Scientist: What surface does this minibinder cover on its target, a nuclear transport factor 2 family protein from Actinomycetes?

The target sequence is MLKAFEAGDADAVLARLTDDATWWVAGDLPISGDHDKAGISQMVTGIAAMAAGPIKFTPVGFTAEGDRVSVETESEADLKNGKHYSNKYHLVFEFEGDRISRIREYTDTKRVHEIMFA

The starting binder, 90 residues long, is SEIRRILERLGMREAARYLREQGAEVRSDPGMRIAGYRVELFYLPKDNEYYVLVEVDRDLSDEEARRAEFRVMVDKAKQGYMAIVVLLRR

In silico complex, binder last:
Amino acid sequence: MLKAFEAGDADAVLARLTDDATWWVAGDLPISGDHDKAGISQMVTGIAAMAAGPIKFTPVGFTAEGDRVSVETESEADLKNGKHYSNKYHLVFEFEGDRISRIREYTDTKRVHEIMFA
Amino acid sequence: SEIRRILERLGMREAARYLREQGAEVRSDPGMRIAGYRVELFYLPKDNEYYVLVEVDRDLSDEEARRAEFRVMVDKAKQGYMAIVVLLRR
């Protein structure tokens, strides 16, 4: 999943999802709230378009309970506005069989606002 | 940014005039729209920054406004640059 997101490969990301999957982002950012698959595609390609170079995700740890997997990860990228972005994430994945039905994303929203949207 | 804070309090015509007074150059065609919204695009050479002024209805919800901001930013990112997007309520 994360490697597809790093590559900006929306088709690969969407292939992992159920038809009614949602991706929720915490906070009051322009990207916050629930996204359906069309919104997820735009998020993947949009974030990739903002990057001036490679986007790197570094997994830190995983925790699972039933159909839920929580992933701690770090990311960094240089952006086209000349700024360097880095952040830490907690992503909660819920599964239906071998596909993901929900993603809930928690991060430092102040960092996102200041680097991407200010 | 200080310019963004000033622009947010202005109407579309006033914001465009303010940007021109700061030395910005118009980079949009007349009547340009992004995601259904009327926009004007400016380039400010002294800071090497792009601004997109986006006209929205006064009654647009906060959630819809955030979505508009993201869609406009993504549109410019796919064209190769990150712009400062300013929503101006009619």
């Amino acid at each position: 999943m994360l490697k597809a997101f790093e590559a900006g490969d929306a088709d690969a990301v969407l292939a992992r999802l159920t038809d009614d999957a949602t991706w929720w982002v915490a906070g009051d950012l322009p990207i916050s709230g629930d996204h359906d698959k069309a919104g997820i595609s735009q998020m993947v390609t949009g974030i990739a378009a903002m990057a001036a170079g490679p986007i790197k995700f570094t997994p830190v740890g995983f925790t699972a309970e039933g159909d839920r997997v929580s992933v701690e990860t770090e990311s960094e990228a240089d952006l086209k506005n000349g700024k360097h972005y880095s952040n830490k994430y907690h992503l909660v994945f819920e599964f239906e069989g071998d596909r993901i039905s929900r993603i809930r994303e928690y991060t430092d929203t102040k960092r996102v606002h200041e680097i991407m949207f200010a | 940014s200080e310019i963004r804070r000033i622009l947010e309090r202005l109407g579309m015509r006033e914001a465009a005039r303010y940007l021109r007074e700061q030395g910005a150059e118009v980079r949009s065609d007349p009547g340009m729209r992004i995601a259904g919204y009327r926009v004007e695009l400016f380039y400010l050479p002294k800071d090497n920054e792009y601004y997109v002024l986006v006209e929205v209805d006064r009654d647009l919800s906060d959630e819809e406004a955030r979505r508009a901001e993201f869609r406009v930013m993504v549109d410019k990112a796919k064209q190769g640059y990150m712009a400062i997007v300013v929503l101006l309520r009619r």

Colleague: A largely hydrophobic patch, formed by the target's loop around Pro30 and Ile31 and its helices bearing Met43, Gly46, Met50 and Phe117. The binder lays its third helix across it. The structures and binding changes here all come from computation, not measurement.

Scientist: Is the variant with arginine 66 to tryptophan, methionine 73 to leucine and lysine 78 to leucine a stronger or weaker binder than the start?

Colleague: Much weaker, by prediction. Originally these third-helix residues meet the target's Asp28 to Pro30 loop, its Met50 and Phe117, and its Thr45, respectively. The variant has no reliable pose, so its contacts are unknown. The start remains our baseline, the design each variant builds on.

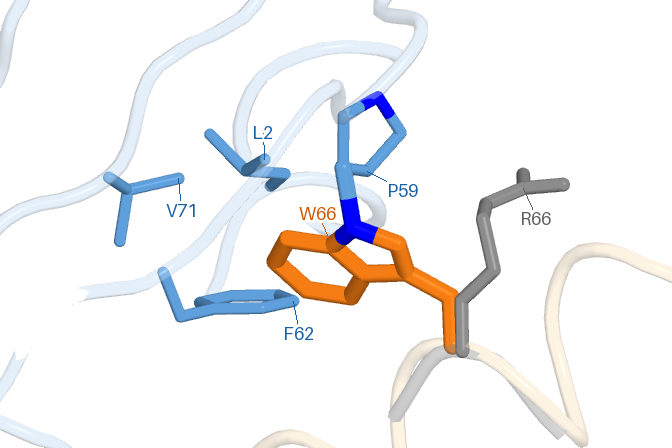
Arginine 66 to tryptophan near target Pro59 and Phe62, with the old binder overlaid on the new pose, the old side chain gray, the new orange and target residues blue. Here and below, any dashes link polar atoms that lie close in one sampled model; the text counts only contacts that most of the models share.

Scientist: Do arginine 66 to phenylalanine, phenylalanine 70 to leucine and isoleucine 84 to phenylalanine leave affinity intact?

Colleague: No, predicted affinity drops sharply, and placement is uncertain. The binder's Phe70 normally nestles among target Pro30, Ile31, Met43, Met50 and Phe117. Leucine may underfill that space, though the mutations aren't separable.

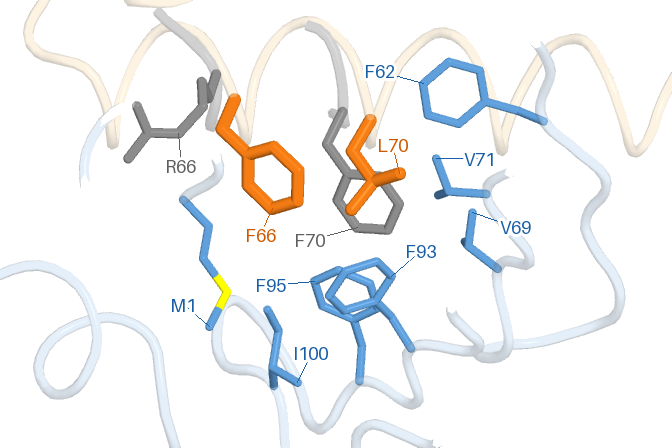
Phenylalanine 70 to leucine and arginine 66 to phenylalanine, overlaid on the new pose near target Phe62 and Phe93.

Scientist: Could glutamate 69 to proline, glycine 80 to proline and tyrosine 81 to alanine boost binding?

Colleague: No, they are expected to reduce it greatly, and no clear pose emerges. Binder Glu69 rests against target Pro30, while the two loop residues only graze target Lys80. Proline lacks a backbone hydrogen-bond donor and may disrupt the helix at 69.

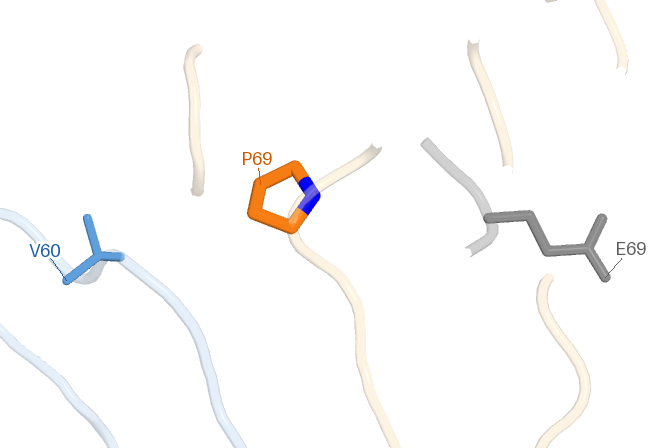
Glutamate 69 to proline, overlaid on the new pose near target Val60.

Scientist: Is binding stronger or weaker with glutamate 40 to glutamine, glutamate 55 to aspartate and methionine 73 to phenylalanine?

Colleague: Weaker, as modelled. Both glutamates sit in strands without lasting target contact, whereas Met73 meets target Met50 and Phe117. With the new arrangement uncertain, contacts don't explain the loss.

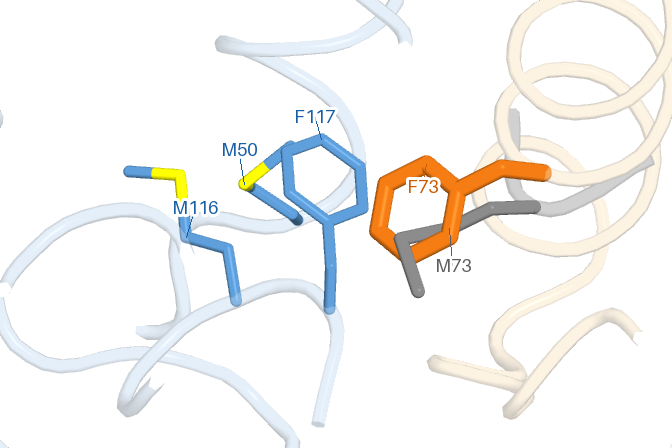
Methionine 73 to phenylalanine beside target Met50, Met116 and Phe117.

Scientist: Does affinity survive glutamate 69 to lysine, arginine 71 to lysine and leucine 88 to asparagine?

Colleague: No, computed affinity falls steeply, without a dependable pose. The charge reverses beside target Pro30, while binder Arg71 only brushed target Gln42. Leu88 has no steady target contact, but a polar replacement might unsettle its strand.

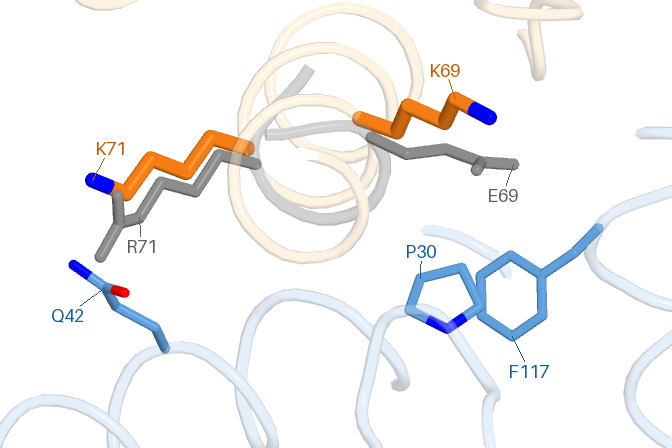
Glutamate 69 to lysine and arginine 71 to lysine with target Pro30, Gln42 and Phe117.

Scientist: Could valine 74 to asparagine and isoleucine 84 to leucine strengthen binding?

Colleague: No, predicted binding is far weaker. Binder Val74 lies against target Gly46, and Ile84 skims target Ala118. Losing the valine's nonpolar contact could matter, but neither replacement can be placed reliably.

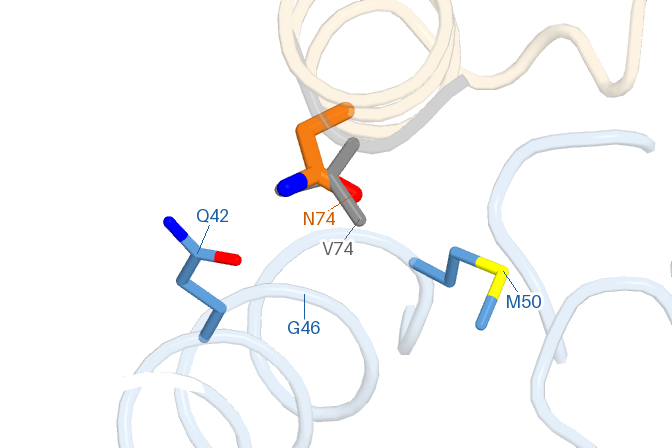
Valine 74 to asparagine beside target Gln42, Gly46 and Met50.

Scientist: Do arginine 4 to lysine, glutamate 69 to proline and alanine 77 to serine make a stronger or weaker binder?

Colleague: A weaker one in the prediction, and it docks differently. Position 4 loses its hydrogen bond to the backbone of target Phe117, and position 77 leaves target Ala49 and Met50. Position 69 trades target Pro30 for a glancing contact with Phe62, perhaps because proline distorts the helix.

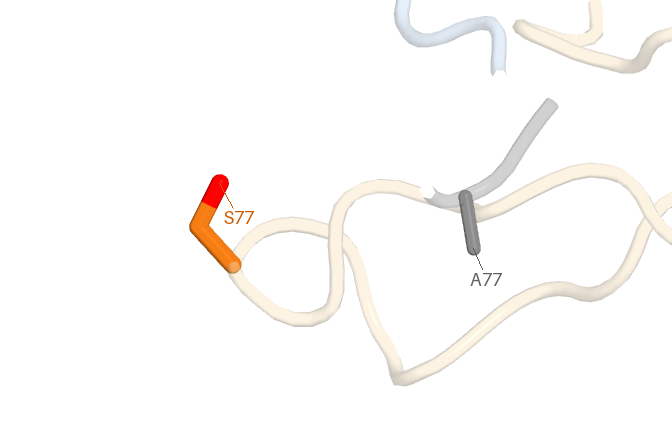
Alanine 77 to serine, overlaid on the new pose, with no target residue near enough to draw.

Scientist: Is affinity intact after arginine 66 to tyrosine, valine 74 to leucine and glycine 80 to tyrosine?

Colleague: No, modelled affinity drops heavily, and the pose is unresolved. Binder Arg66 hydrogen-bonds to the backbone of target Leu29, which tyrosine may not reproduce. Leucine might also crowd target Gly46.

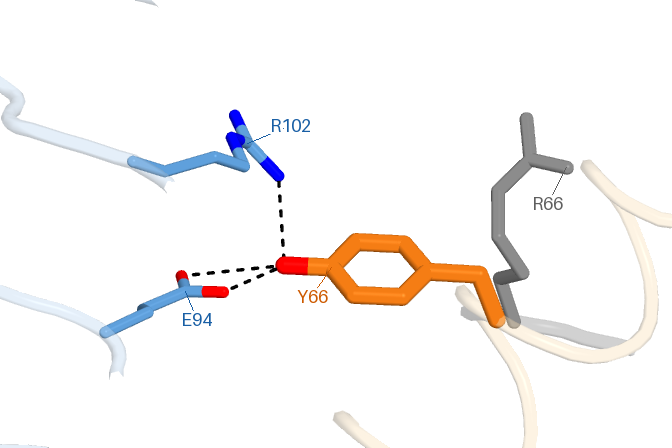
Arginine 66 to tyrosine, overlaid on the new pose near target Glu94 and Arg102.

Scientist: Could phenylalanine 70 to tryptophan, methionine 73 to phenylalanine and valine 74 to asparagine boost binding?

Colleague: Yes, predicted binding improves, making this the baseline. Trp70 keeps target Pro30, Ile31 and Phe117 but gives up Met43 and Met50. Phe73 holds target Met50 and Phe117 and adds Met116. Asn74 exchanges packing against target Gly46 for a hydrogen bond to the Gln42 backbone.

Elsewhere, binder Lys78 gains a hydrogen bond to target Gln42 and contact with Gly46, and binder Ile84 settles against target Ala118. Binder Arg67 loses its bond to target Asp34, and binder Ala77 its packing. The rings plausibly suit this methionine-rich, aromatic patch. Yet Phe73 and Asn74 each appeared in losing variants, so their value may depend on the accompanying mutations.

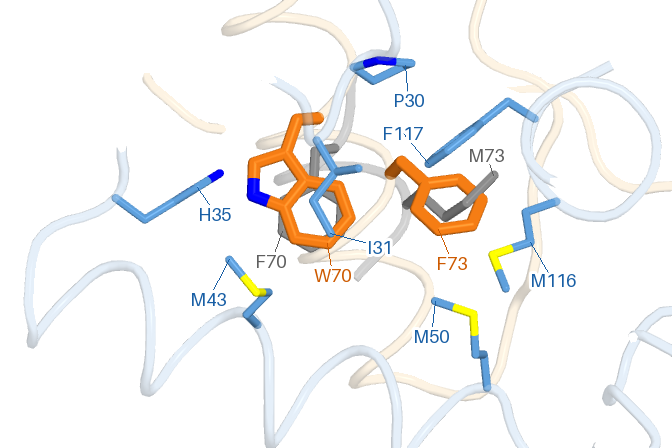
Phenylalanine 70 to tryptophan and methionine 73 to phenylalanine among target Pro30, Ile31, Met50, Met116 and Phe117.

Scientist: Is the variant with phenylalanine 73 to tryptophan and isoleucine 84 to tryptophan stronger or weaker than that baseline?

Colleague: Far weaker, by prediction, with no trustworthy pose. Phe73 fits against target Met50, Met116 and Phe117, and binder Ile84 against target Ala118. Tryptophan may be too bulky at one or both sites.

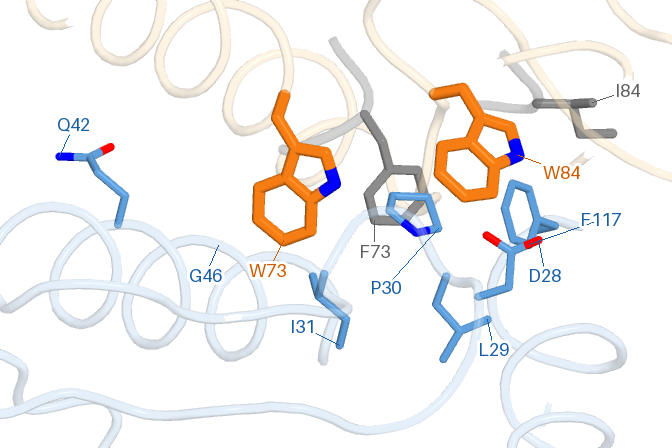
Phenylalanine 73 to tryptophan and isoleucine 84 to tryptophan with target Pro30, Gln42 and Phe117.

Scientist: Do arginine 66 to valine, lysine 78 to aspartate and isoleucine 84 to valine preserve affinity?

Colleague: No, computed affinity plunges, and the new contacts are uncertain. Baseline Lys78 hydrogen-bonds to target Gln42 and Thr45, whereas aspartate is short and cannot donate those bonds. The smaller valines might also fall short of target Asp28 and Ala118.

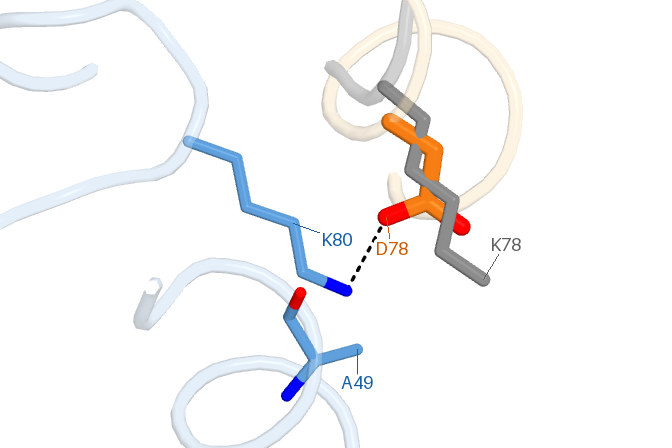
Lysine 78 to aspartate, overlaid on the new pose near target Ala49 and Lys80.

Scientist: Could arginine 66 to glutamate, glutamate 69 to arginine and alanine 77 to serine improve binding?

Colleague: No, a large loss is predicted, with no settled pose. Binder Arg66 lies against target Asp28, which could repel glutamate. The other mutations reverse a charge beside target Pro30 and add polarity near its Gly46 and Ala49.

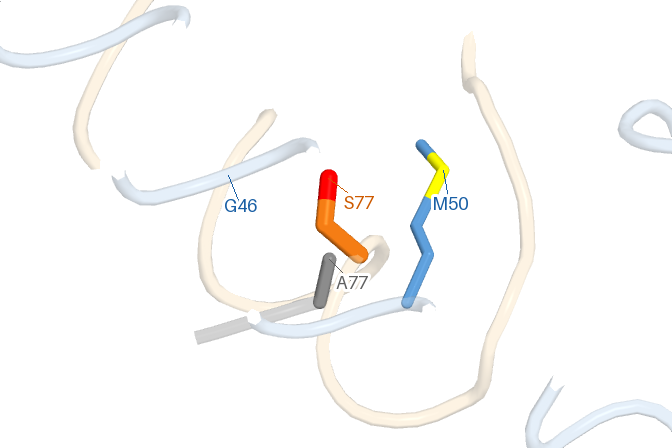
Alanine 77 to serine beside target Gly46 and Met50.

Scientist: Is binding stronger or weaker with tyrosine 43 to phenylalanine and lysine 76 to valine?

Colleague: Stronger, as modelled, and both join the baseline. Binder position 43 is in the first strand and 76 in the third helix. Neither steadily touches the target before or after, so contacts don't explain the gain. The more hydrophobic side chains might stabilize the binder's own fold.

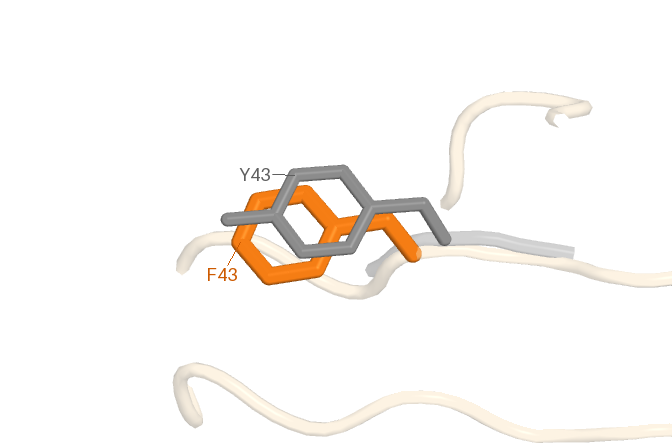
Tyrosine 43 to phenylalanine, with no target residue near enough to draw.

Scientist: Do glutamate 25 to arginine, aspartate 62 to proline and arginine 71 to alanine leave affinity intact?

Colleague: No, predicted affinity falls sharply, and the binder can't be placed with confidence. None of the original residues holds a steady target contact, so the cause is unclear. Positions 62 and 71 might help support the third helix.

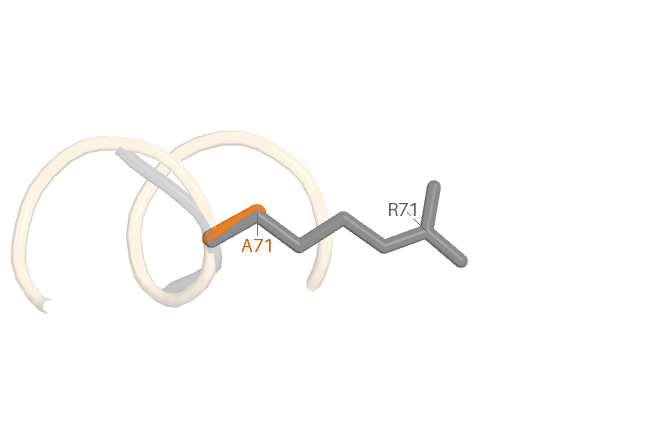
Arginine 71 to alanine, overlaid on the new pose, with no target residue within drawing range.

Scientist: Could glutamate 49 to glutamine, tyrosine 81 to proline and isoleucine 84 to leucine boost binding?

Colleague: No, it is expected to stay about level, so the baseline stands. Leu84 meets target Ala118 as isoleucine did, and binder Gln49 now grazes it. Binder Pro81 brushes target Lys80, which gains hydrogen bonds to the binder's backbone at Ala77 and Gly80. Added contacts need not bring a net gain.

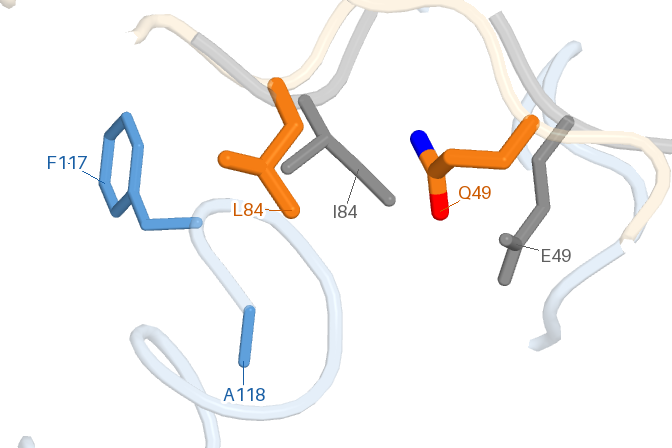
Isoleucine 84 to leucine and glutamate 49 to glutamine beside target Phe117 and Ala118.

Scientist: Do arginine 4 to lysine, arginine 27 to isoleucine and tyrosine 81 to proline make a stronger or weaker binder?

Colleague: A stronger one, by prediction, and all three enter the baseline. Lys4, in the first helix, keeps the hydrogen bond to the backbone of target Phe117. Binder loop position 27 still has no steady target contact. With Pro81, the Ala77 and Gly80 backbone bonds to target Lys80 reappear, suggesting that proline shapes this loop. But the previous variant had those bonds and stayed level, so they don't settle the credit.

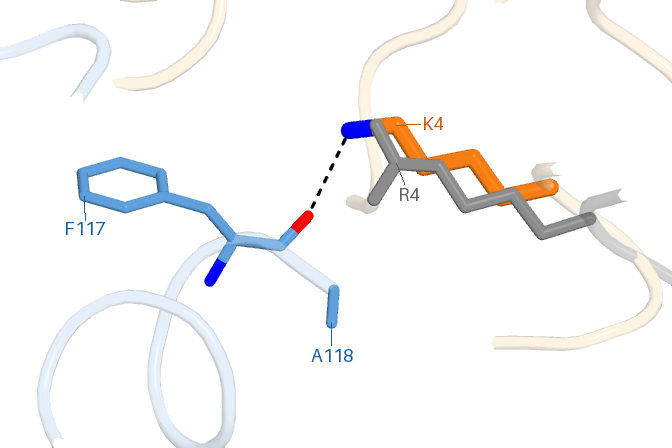
Arginine 4 to lysine beside target Phe117 and Ala118.

Scientist: Does affinity hold with tryptophan 70 to leucine, aspartate 75 to asparagine and glycine 80 to asparagine?

Colleague: No, modelled affinity drops greatly, leaving no reliable pose. Leucine may not span target Pro30, Ile31 and Phe117 as tryptophan does. Replacing the binder's Gly80 could also disturb its backbone bond to target Lys80, while binder Asp75 only skimmed target Gln42.

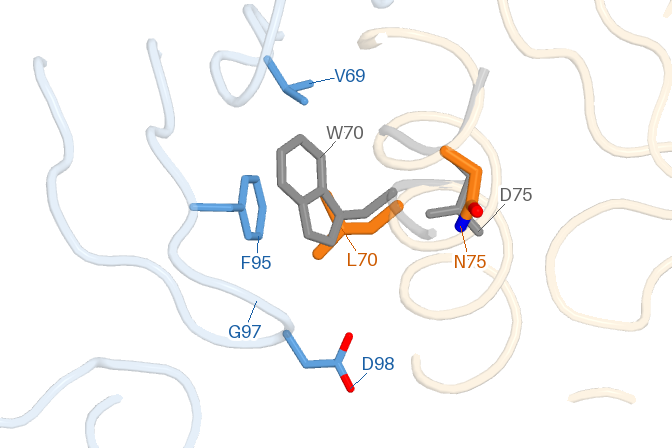
Tryptophan 70 to leucine and aspartate 75 to asparagine, overlaid on the new pose near target Val69 and Phe95.

Scientist: Could tryptophan 70 to phenylalanine, lysine 78 to leucine and methionine 82 to phenylalanine strengthen binding?

Colleague: No, predicted binding is much weaker, and the placement is doubtful. The ring at 70 shrinks, and leucine cannot make lysine's hydrogen bonds to target Gln42 and Thr45. The binder's flexible Met82 fits among target Met50, Leu79, Lys80, Asn81 and Met116, where a rigid ring may not.

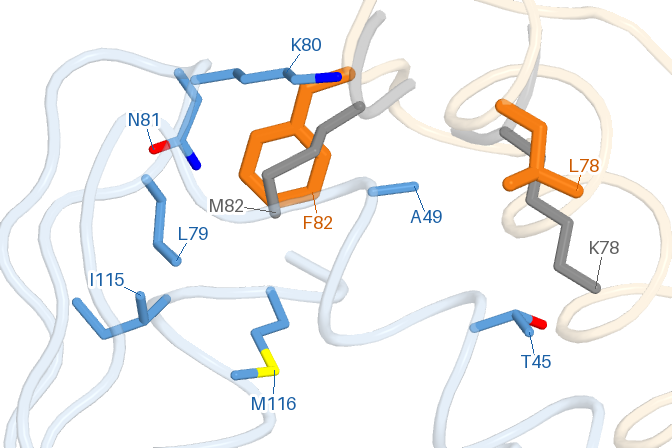
Methionine 82 to phenylalanine and lysine 78 to leucine with target Thr45, Ala49, Leu79 and Met116.

Scientist: Which design is best overall?

Colleague: The one carrying Lys4, Ile27, Phe43, Trp70, Phe73, Asn74, Val76 and Pro81. It is predicted to bind far better than the start, with a confidently modelled interface.

Its sequence is SEIKRILERLGMREAARYLREQGAEVISDPGMRIAGYRVELFFLPKDNEYYVLVEVDRDLSDEEARRAEWRVFNDVAKQGPMAIVVLLRR

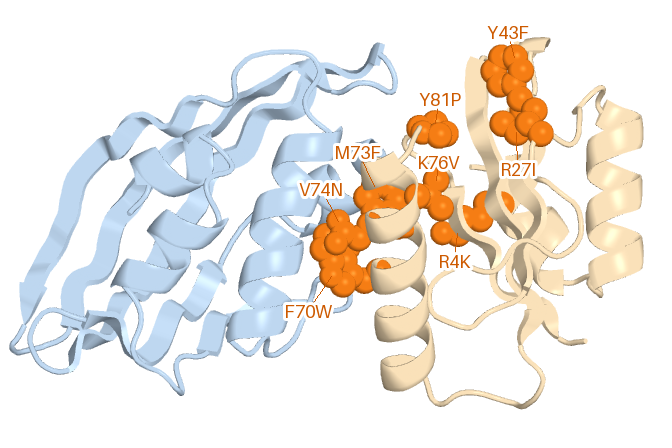
The final complex, with the target pale blue, the binder pale orange and side chains that differ from the start as orange spheres.

Scientist: So what does this target want from a binder?

Colleague: The predictions favor a helix with an aromatic center: tryptophan at 70 against target Pro30, Ile31 and Phe117, and phenylalanine at 73 against target Met50 and Phe117. Around it they favor hydrogen-bond donors: asparagine at 74 for the target's Gln42 backbone, lysine at 78 for its Gln42 and Thr45, and lysine or arginine at 4 for its Phe117 backbone. Binder Arg66 and Glu69 cover target Asp28 and Pro30. Beyond the helix, the favored loop offers its backbone to target Lys80 and a flexible methionine at 82, followed by an aliphatic side chain at 84 for target Ala118.

They disfavor variants with leucine at 70, tryptophan at 73 and 84, proline in the third helix, or replacements for Arg66, Glu69 or Lys78. Since every variant combines mutations, these preferences are inferred from combinations rather than established position by position.